The binder covers a mostly helical surface of a FlgN family protein from an unclassified Desulfotomaculum, where nonpolar side chains lie among lysines and arginines.

Target sequence: MKMTCTADEIITVIQKQKSAYSTLKELILLTENEIKLGNWGEATQIWKMEAEIRERITDLSLYNNHSSLFTSPIVKDAFSELINEAKEVKIKMGLLLNLMTNCMLIKIQENKILNKTRDTLQAYRRNIIPSPRFIQKDF

Starting minibinder, 86 residues in three helices: MDEVEKLIKEYLKTYKKFEKLLKKLKKELKKIKKEAKKSGDELAEIIAEIKIYYRFIDSGGFKYMRKMLKLAKKIDKLLKLKKKKK

Co-folded model of the target and the binder:
Amino acid sequence: MKMTCTADEIITVIQKQKSAYSTLKELILLTENEIKLGNWGEATQIWKMEAEIRERITDLSLYNNHSSLFTSPIVKDAFSELINEAKEVKIKMGLLLNLMTNCMLIKIQENKILNKTRDTLQAYRRNIIPSPRFIQKDF
Amino acid sequence: MDEVEKLIKEYLKTYKKFEKLLKKLKKELKKIKKEAKKSGDELAEIIAEIKIYYRFIDSGGFKYMRKMLKLAKKIDKLLKLKKKKK
Repeated sequence: MKMTCTADEIITVIQKQKSAYSTLKELILLTENEIKLGNWGEATQIWKMEAEIRERITDLSLYNNHSSLFTSPIVKDAFSELINEAKEVKIKMGLLLNLMTNCMLIKIQENKILNKTRDTLQAYRRNIIPSPRFIQKDF
Repeated sequence: MDEVEKLIKEYLKTYKKFEKLLKKLKKELKKIKKEAKKSGDELAEIIAEIKIYYRFIDSGGFKYMRKMLKLAKKIDKLLKLKKKKK
């Protein structure tokens, strides 16, 4: 594969990558909103659209031999903006996974209580929607 | 009575599958962060994390969530009917 390219070509690639991340950010927010509304079918469809966009994302490794072009202020600025967009997508993905984890976490540490009586089960079901207190897990 | 217990068992079984998936994700995240840190490529590290999150969801994250919510709704309905009968 040829590795020769100009600064304009690298900037064009960076801008296309930024656009892909911007689209992902919007779709992740839509997925989050559908999950909050309980619309898991709709969330699944939006997730399929995200899968197509995420295939466009690359680490720019094909351009590693052009490190001198990345000393250009214009290229450095464009790349810095790309890094910021990618970080925002990563953060929103983490928040989405926390939301999903909390939705899946029934307060089953009340499992010990759940095994005692059927009436405890009724209290348990009221807390299917997670409390913000348990969102802090690393993922 | 028996039916509610069956639904709770199915709910807990599904949660255990979800837990296994989360453990696999955490293990993969640690591994990829170590590899990306060696490269020094900040963008590659971010992409690797994004891809692991997508893999988690594609491997069953949404599927298990939907199943557990369905089961929870059935359990709630049956418990309400038992209360009204009294």

Every structure here is predicted and every effect comes from a computed rating of the interface, with nothing measured. Each design alters the best binder so far, called the parent, and is compared with it. Residues belong to the binder unless introduced as the target's.

What follows from Y11F/E42V/I50V/D76I, where Y11 touches target I108, E42 pairs with target K87, I50 meets target V89 and K90, and D76 has no steady partner? The design ranks worse. The binder shifts, and I76 reaches target K107, E110 and N111, but V42 cannot keep the salt bridge and Y15 loses contacts. These losses may outweigh the new packing.

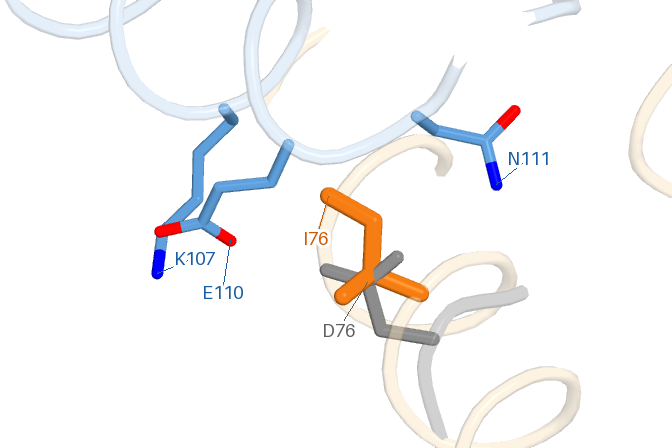
D76I by target K107, E110 and N111, with the old binder laid onto the new pose (old side chain gray, new orange, target blue). Here and below, any dashes link polar atoms that lie close in one sampled model; the discussion ignores those that don't recur across predictions.

How does F18L/E49W/M68A fare, given that F18 and M68 touch target M104 and E49 forms a salt bridge with target K90? It ranks about level, so the parent stays. In a shifted pose, L18 keeps target M104, A68 loses it, and W49 lies against target K90, where packing perhaps replaces the charge pair.

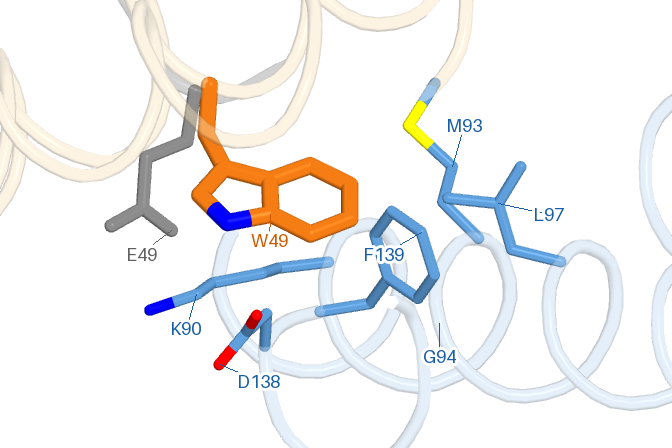
E49W near target K90, M93, G94 and L97.

L12 rests on target I108, R66 on target W40, and D76 on nothing steady, so what does L12F/R66K/D76E do? It is expected to help and becomes the parent. F12 meets target N115, while K66 and E76 lack steady partners. The benefit may come from a shift that brings I8 against target T117 and R118 and pairs E5 with target R125.

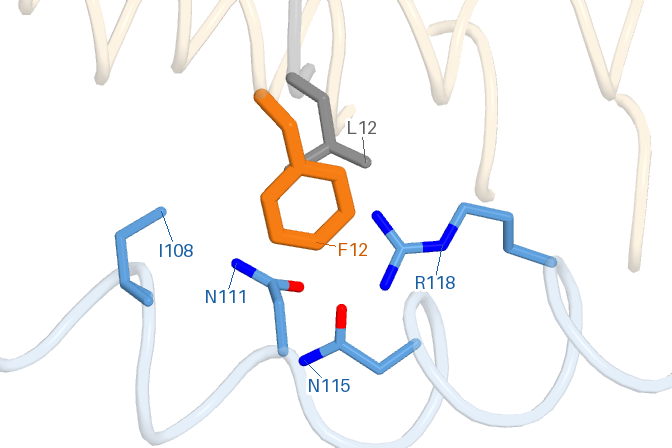
L12F among target I108, N111, N115 and R118.

What about E5W/Y54H/I57W, when E5 pairs with target R125, Y54 touches target W47, R54 and M93, and I57 also meets target W47? The predicted loss is large. W57 adds target L96 and M100, but H54 leaves target M93, and the salt bridges from positions 5 and 49 vanish. A polar histidine beside a bulky tryptophan may fit this patch poorly.

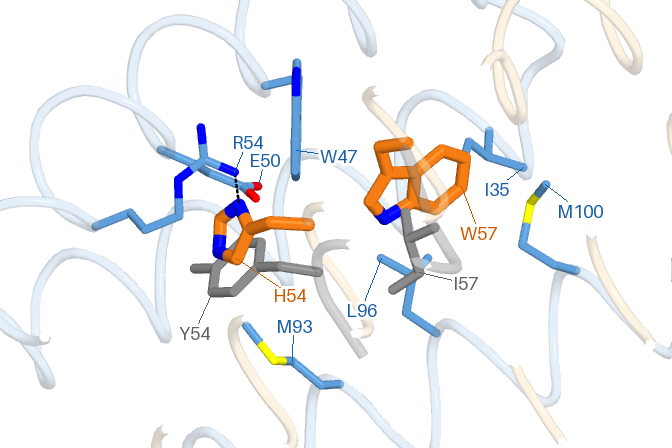
Y54H and I57W with target W47, R54, M93 and M100.

V4 touches target L121, I46 sits against target A86, K87 and K90, and I57 meets target W47. Where does V4S/I46M/I57M rank? Far worse than the parent. S4 loses contact, M46 trades target K90 for I83, and M57 adds target M100. The binder shifts and sheds contacts along its first helix, a plausible cause.

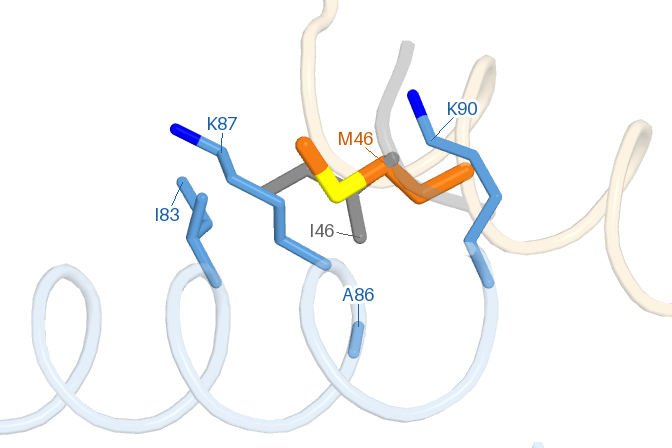
I46M beside target I83, A86, K87 and K90.

With V4 and E5 on target L121 and F18 on target M104, what comes of V4I/E5N/F18T? It is expected to be a weaker binder. T18 keeps its partner, but I4 and N5 have none, and the salt bridge to target R125 goes. The start of the first helix seems to loosen.

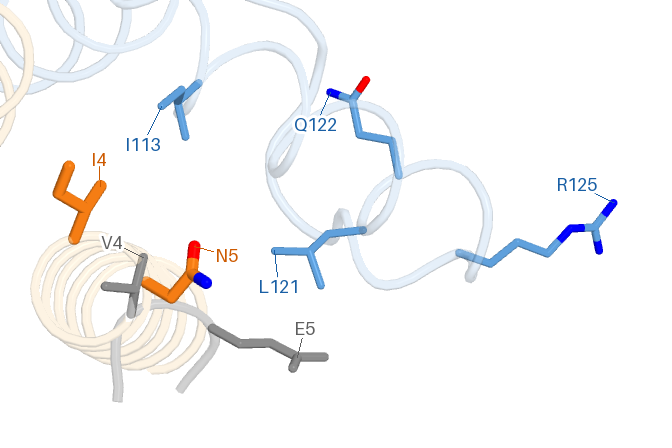
E5N and V4I near target L121, Q122 and R125.

Does E5P/Y15L/Y54F help or hurt, given that E5 pairs with target R125, Y15 touches target M104, and Y54 meets target W47, R54 and M93? It is expected to hurt. F54 exchanges target W47 for L24, P5 loses contact, and L15 only grazes its partner. L25 and Y53 also leave target L97, so the cost may be spread widely.

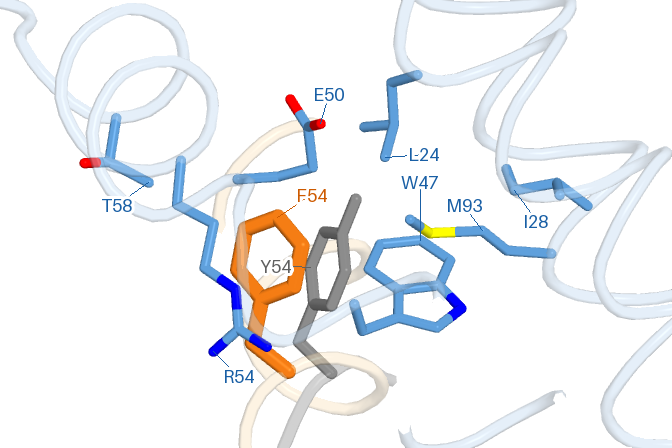
Y54F among target L24, W47, R54 and M93.

E49 pairs with target K90, I57 touches target W47, L79 touches target T117, and K66 has no steady partner. What does E49W/I57L/K66R/L79F bring? A predicted loss. L57 adds target M100 and F79 keeps its contact, but the binder moves. The salt bridges from positions 5 and 49 and the hydrogen bond from Y11 to target N111 disappear, which together may explain it.

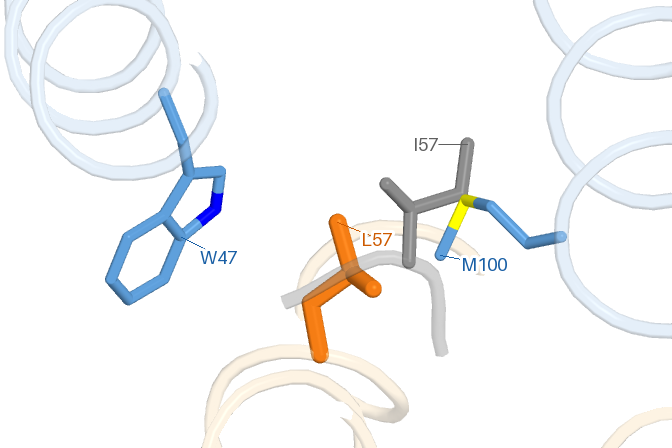
I57L by target W47 and M100, with the old binder laid onto the new pose.

How does Y15V/Y54K/K66T compare, where Y15 touches target M104, Y54 lies on target W47, R54 and M93, and K66 is unengaged? It ranks about the same and is not kept. V15 reaches target I108. K54 forms a salt bridge with target E50 but sits near the positive target R54, so attraction may offset repulsion and lost packing.

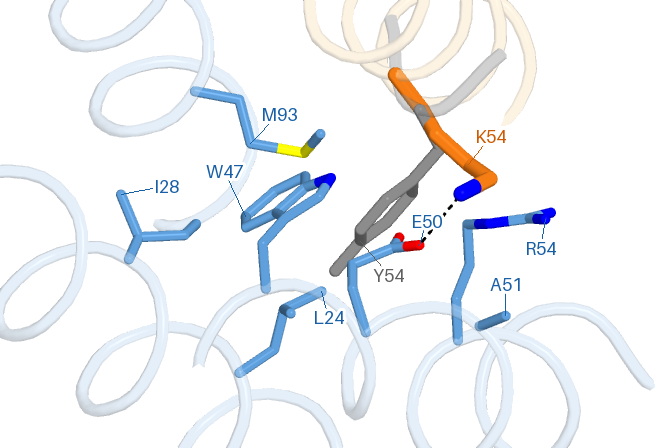
Y54K with target W47, E50, R54 and M93.

What happens with L22H/I46V/F62I, when L22 grazes target T101, I46 meets target A86, K87 and K90, and F62 nestles among target T31, I35, W40, A43, T44, W47 and M100? The set is predicted to destabilize the complex. H22 and V46 keep their partners, whereas I62 retains only target W47 and M100. Isoleucine probably underfills the pocket that held the ring.

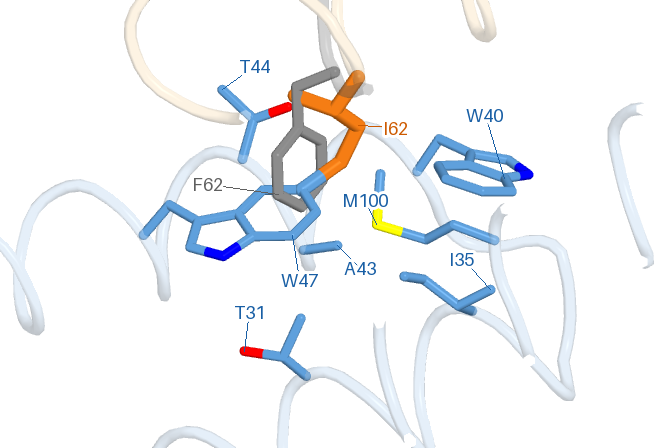
F62I among target T31, I35, W40, W47 and M100.

Y15 touches target M104, L43 meets target L60, Y63 and F79, Y54 lies on target W47, R54 and M93, and M68 has no steady partner. How does Y15Q/L43F/Y54F/M68W rank? Better, and it becomes the parent. Q15 meets target I108, F43 adds target L82 and I83, F54 adds target L24, I57 and T58, and W68 covers target M104, K107 and I108. Broader aromatic packing is the likely reason, though no single change can take the credit.

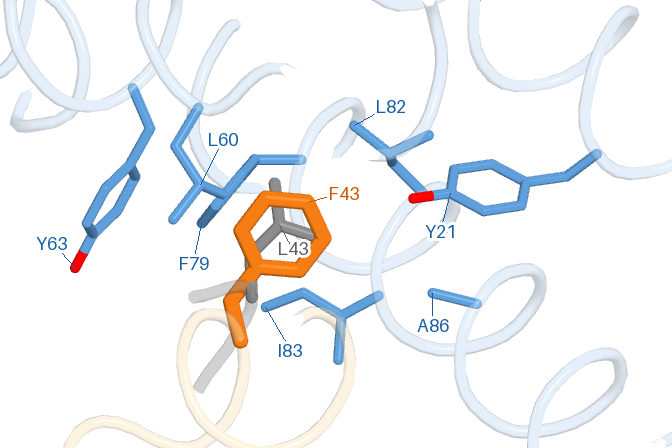
L43F with target L60, Y63, F79, L82 and I83.

What is the effect of E45Y/I47W/W68L/E76Y, where E45 grazes target K90, I47 touches target T58 and L60, W68 covers target M104, K107 and I108, and E76 brushes target K107 and N111? The design is expected to be a much weaker binder. W47 meets target loop residues I57 to D59, L68 keeps only target M104, and the pose shifts. Bulk at the loop may displace the binder while leucine covers less surface.

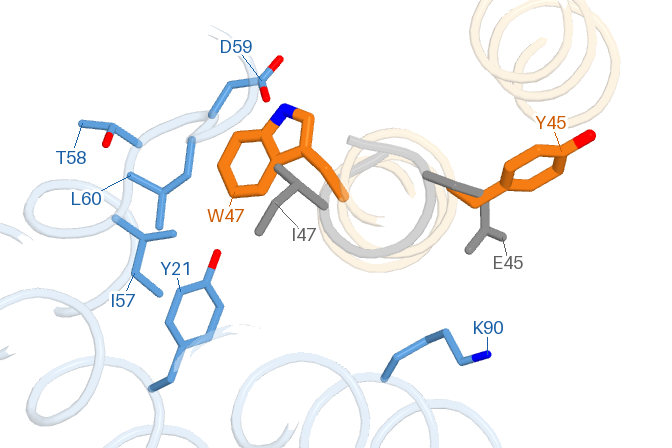
I47W and E45Y near target I57, T58, D59 and K90.

F43 sits among target L60, Y63, F79, L82 and I83, K51 touches target T58, and M65 meets target W40, C103 and M104. Where does F43I/K51E/M65K stand? It ranks far worse. The binder cannot be placed reliably, so there are no contacts to interpret. Removing a ring and putting a charge against nonpolar surface are both possible causes.

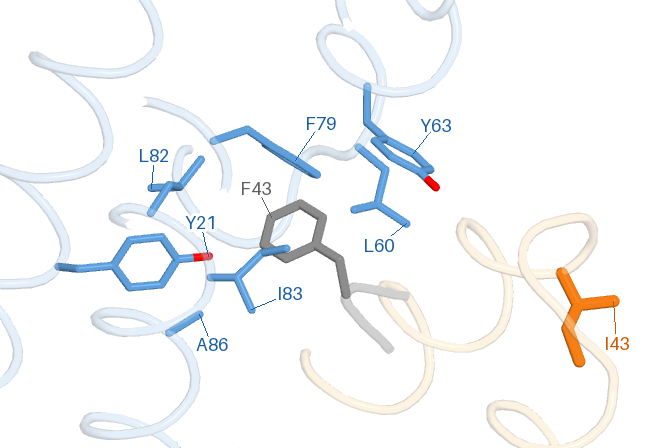
F43I by target L60, F79, L82 and I83, with the variant laid onto the parent's pose.

What does I47V/I57L/A72L do, given that I47 touches target T58 and L60, I57 meets target W47, and A72 skims target K107 and N111? It is predicted to stabilize the complex and becomes the parent. V47 lies along target I57, T58 and D59, L57 adds target M100, and L72 rests on target K107. A closer fit at the loop and longer reach elsewhere may both contribute.

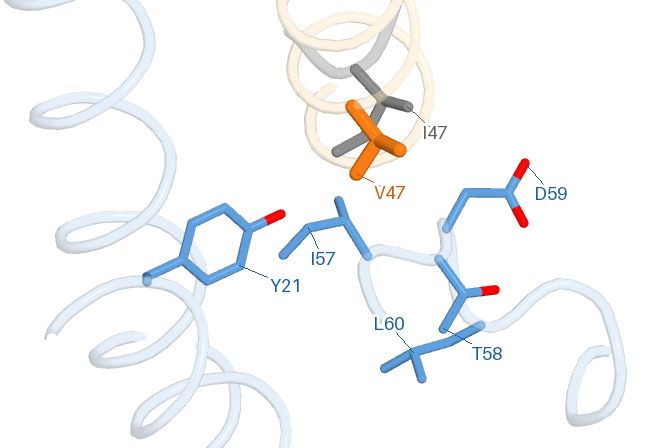
I47V beside target I57, T58, D59 and L60.

With Y11 on target N111, E49 paired with target K90, and M65 on target W40, M100 and M104, how does Y11H/E49Y/M65Y fare? It is expected to hurt. Y65 forms hydrogen bonds to the backbone of target C103 and M104 but leaves target M100, Y49 packs without a salt bridge, and H11 only brushes target L114. The new bonds apparently do not repay the losses.

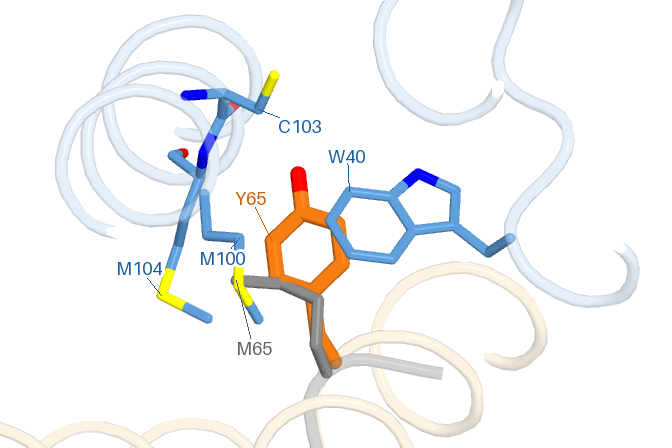
M65Y with target W40, M100, C103 and M104.

What about F43T/K51F/F54Q, when F43 fills the patch around target L60 and F79, K51 hydrogen-bonds to the backbone of target I57, and F54 touches target L24, W47, R54 and M93? It ranks worse. T43 keeps only target L60 and I83, F51 loses the hydrogen bond, and Q54 leaves target L24 and W47. Reduced nonpolar packing probably contributes.

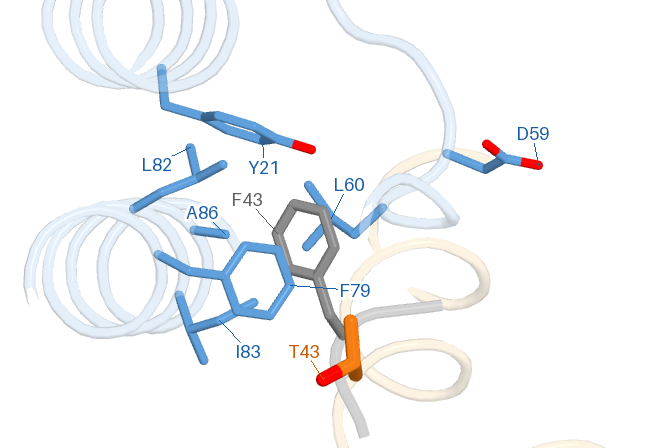
F43T among target L60, F79, L82 and I83.

E5 now has no steady partner, I50 touches target A86, V89 and K90, E76 lies near the like-charged target E110, and L79 grazes target L114. What follows from E5L/I50V/E76G/L79M? Little predicted difference, so the parent stays. L5 gains target R118, L121 and Q122, G76 removes the repulsion, and V50 loses target A86. Those effects, with glycine's tendency to weaken helices, may cancel.

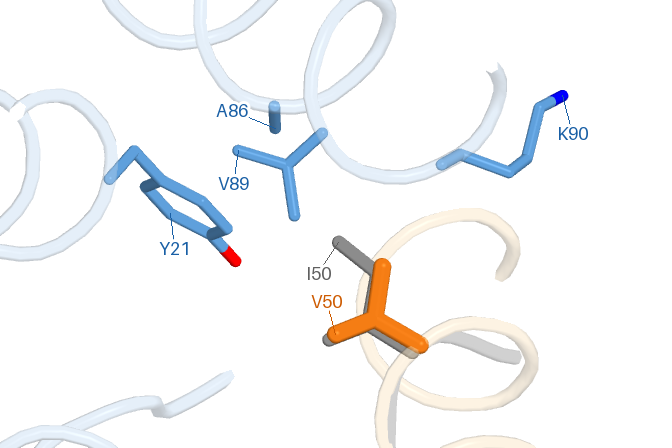
I50V near target Y21, A86, V89 and K90.

How does I8V/F54R/F62W compare, where I8 skims target R118, F54 touches target L24, W47, R54 and M93, and F62 occupies the pocket by target W40 and W47? It is a predicted loss. V8 meets target T117 and W62 adds target I35, while R54 gives up nonpolar packing to pair with target E50 near the target's own R54. That trade may be costly, although lysine made a similar one in a design that ranked level.

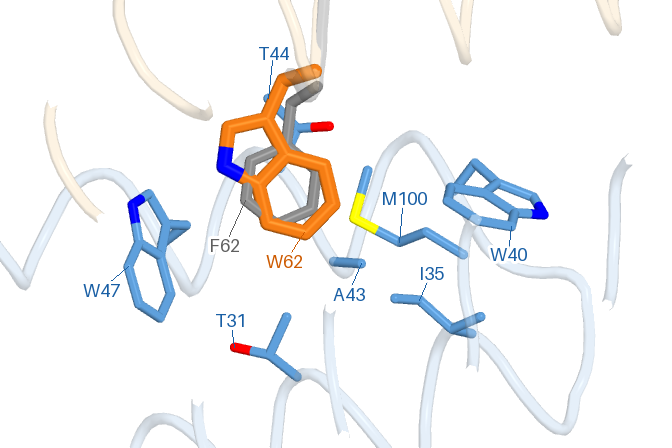
F62W among target T31, I35, W40, W47 and M100.

The best design combines L12F/R66K/D76E, Y15Q/L43F/Y54F/M68W and I47V/I57L/A72L. It ranks far better than the start, and its interface is predicted with confidence.

Final sequence: MDEVEKLIKEYFKTQKKFEKLLKKLKKELKKIKKEAKKSGDEFAEIVAEIKIYFRFLDSGGFKYMKKWLKLLKKIEKLLKLKKKKK

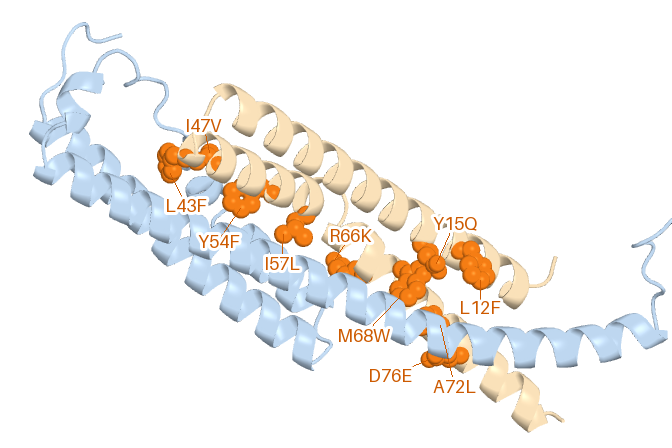
The final complex, with the target pale blue, the binder pale orange, and side chains that differ from the start as orange spheres.

The predictions favor a broad nonpolar face on the binder's second and third helices, though changes always come in groups and each preference is an inference. Aromatic rings carry much of it: F43 by target L60, F79 and L82, F54 by target L24, W47 and M93, F62 between target W40 and W47, and W68 over target M104 and I108.

Around the rings, the predictions favor aliphatic side chains: a small V47 at the target loop, I46 and I50 near target A86 and K90, L57 and M65 at target M100, and L72 on target K107. Polar links complete the modelled interface, with E42, E49 and D58 pairing with target K87, K90 and R54, and K51 bonding to the target loop's backbone. The first helix adds F18, L22 and L25 along target L97 to M104.

The lower-ranked designs argue against shrinking the rings at 43, 62 and 68, adding bulk at 47, or placing a charge at 65. No design with a polar or charged replacement for the tyrosine or phenylalanine at 54 ranks better than its parent.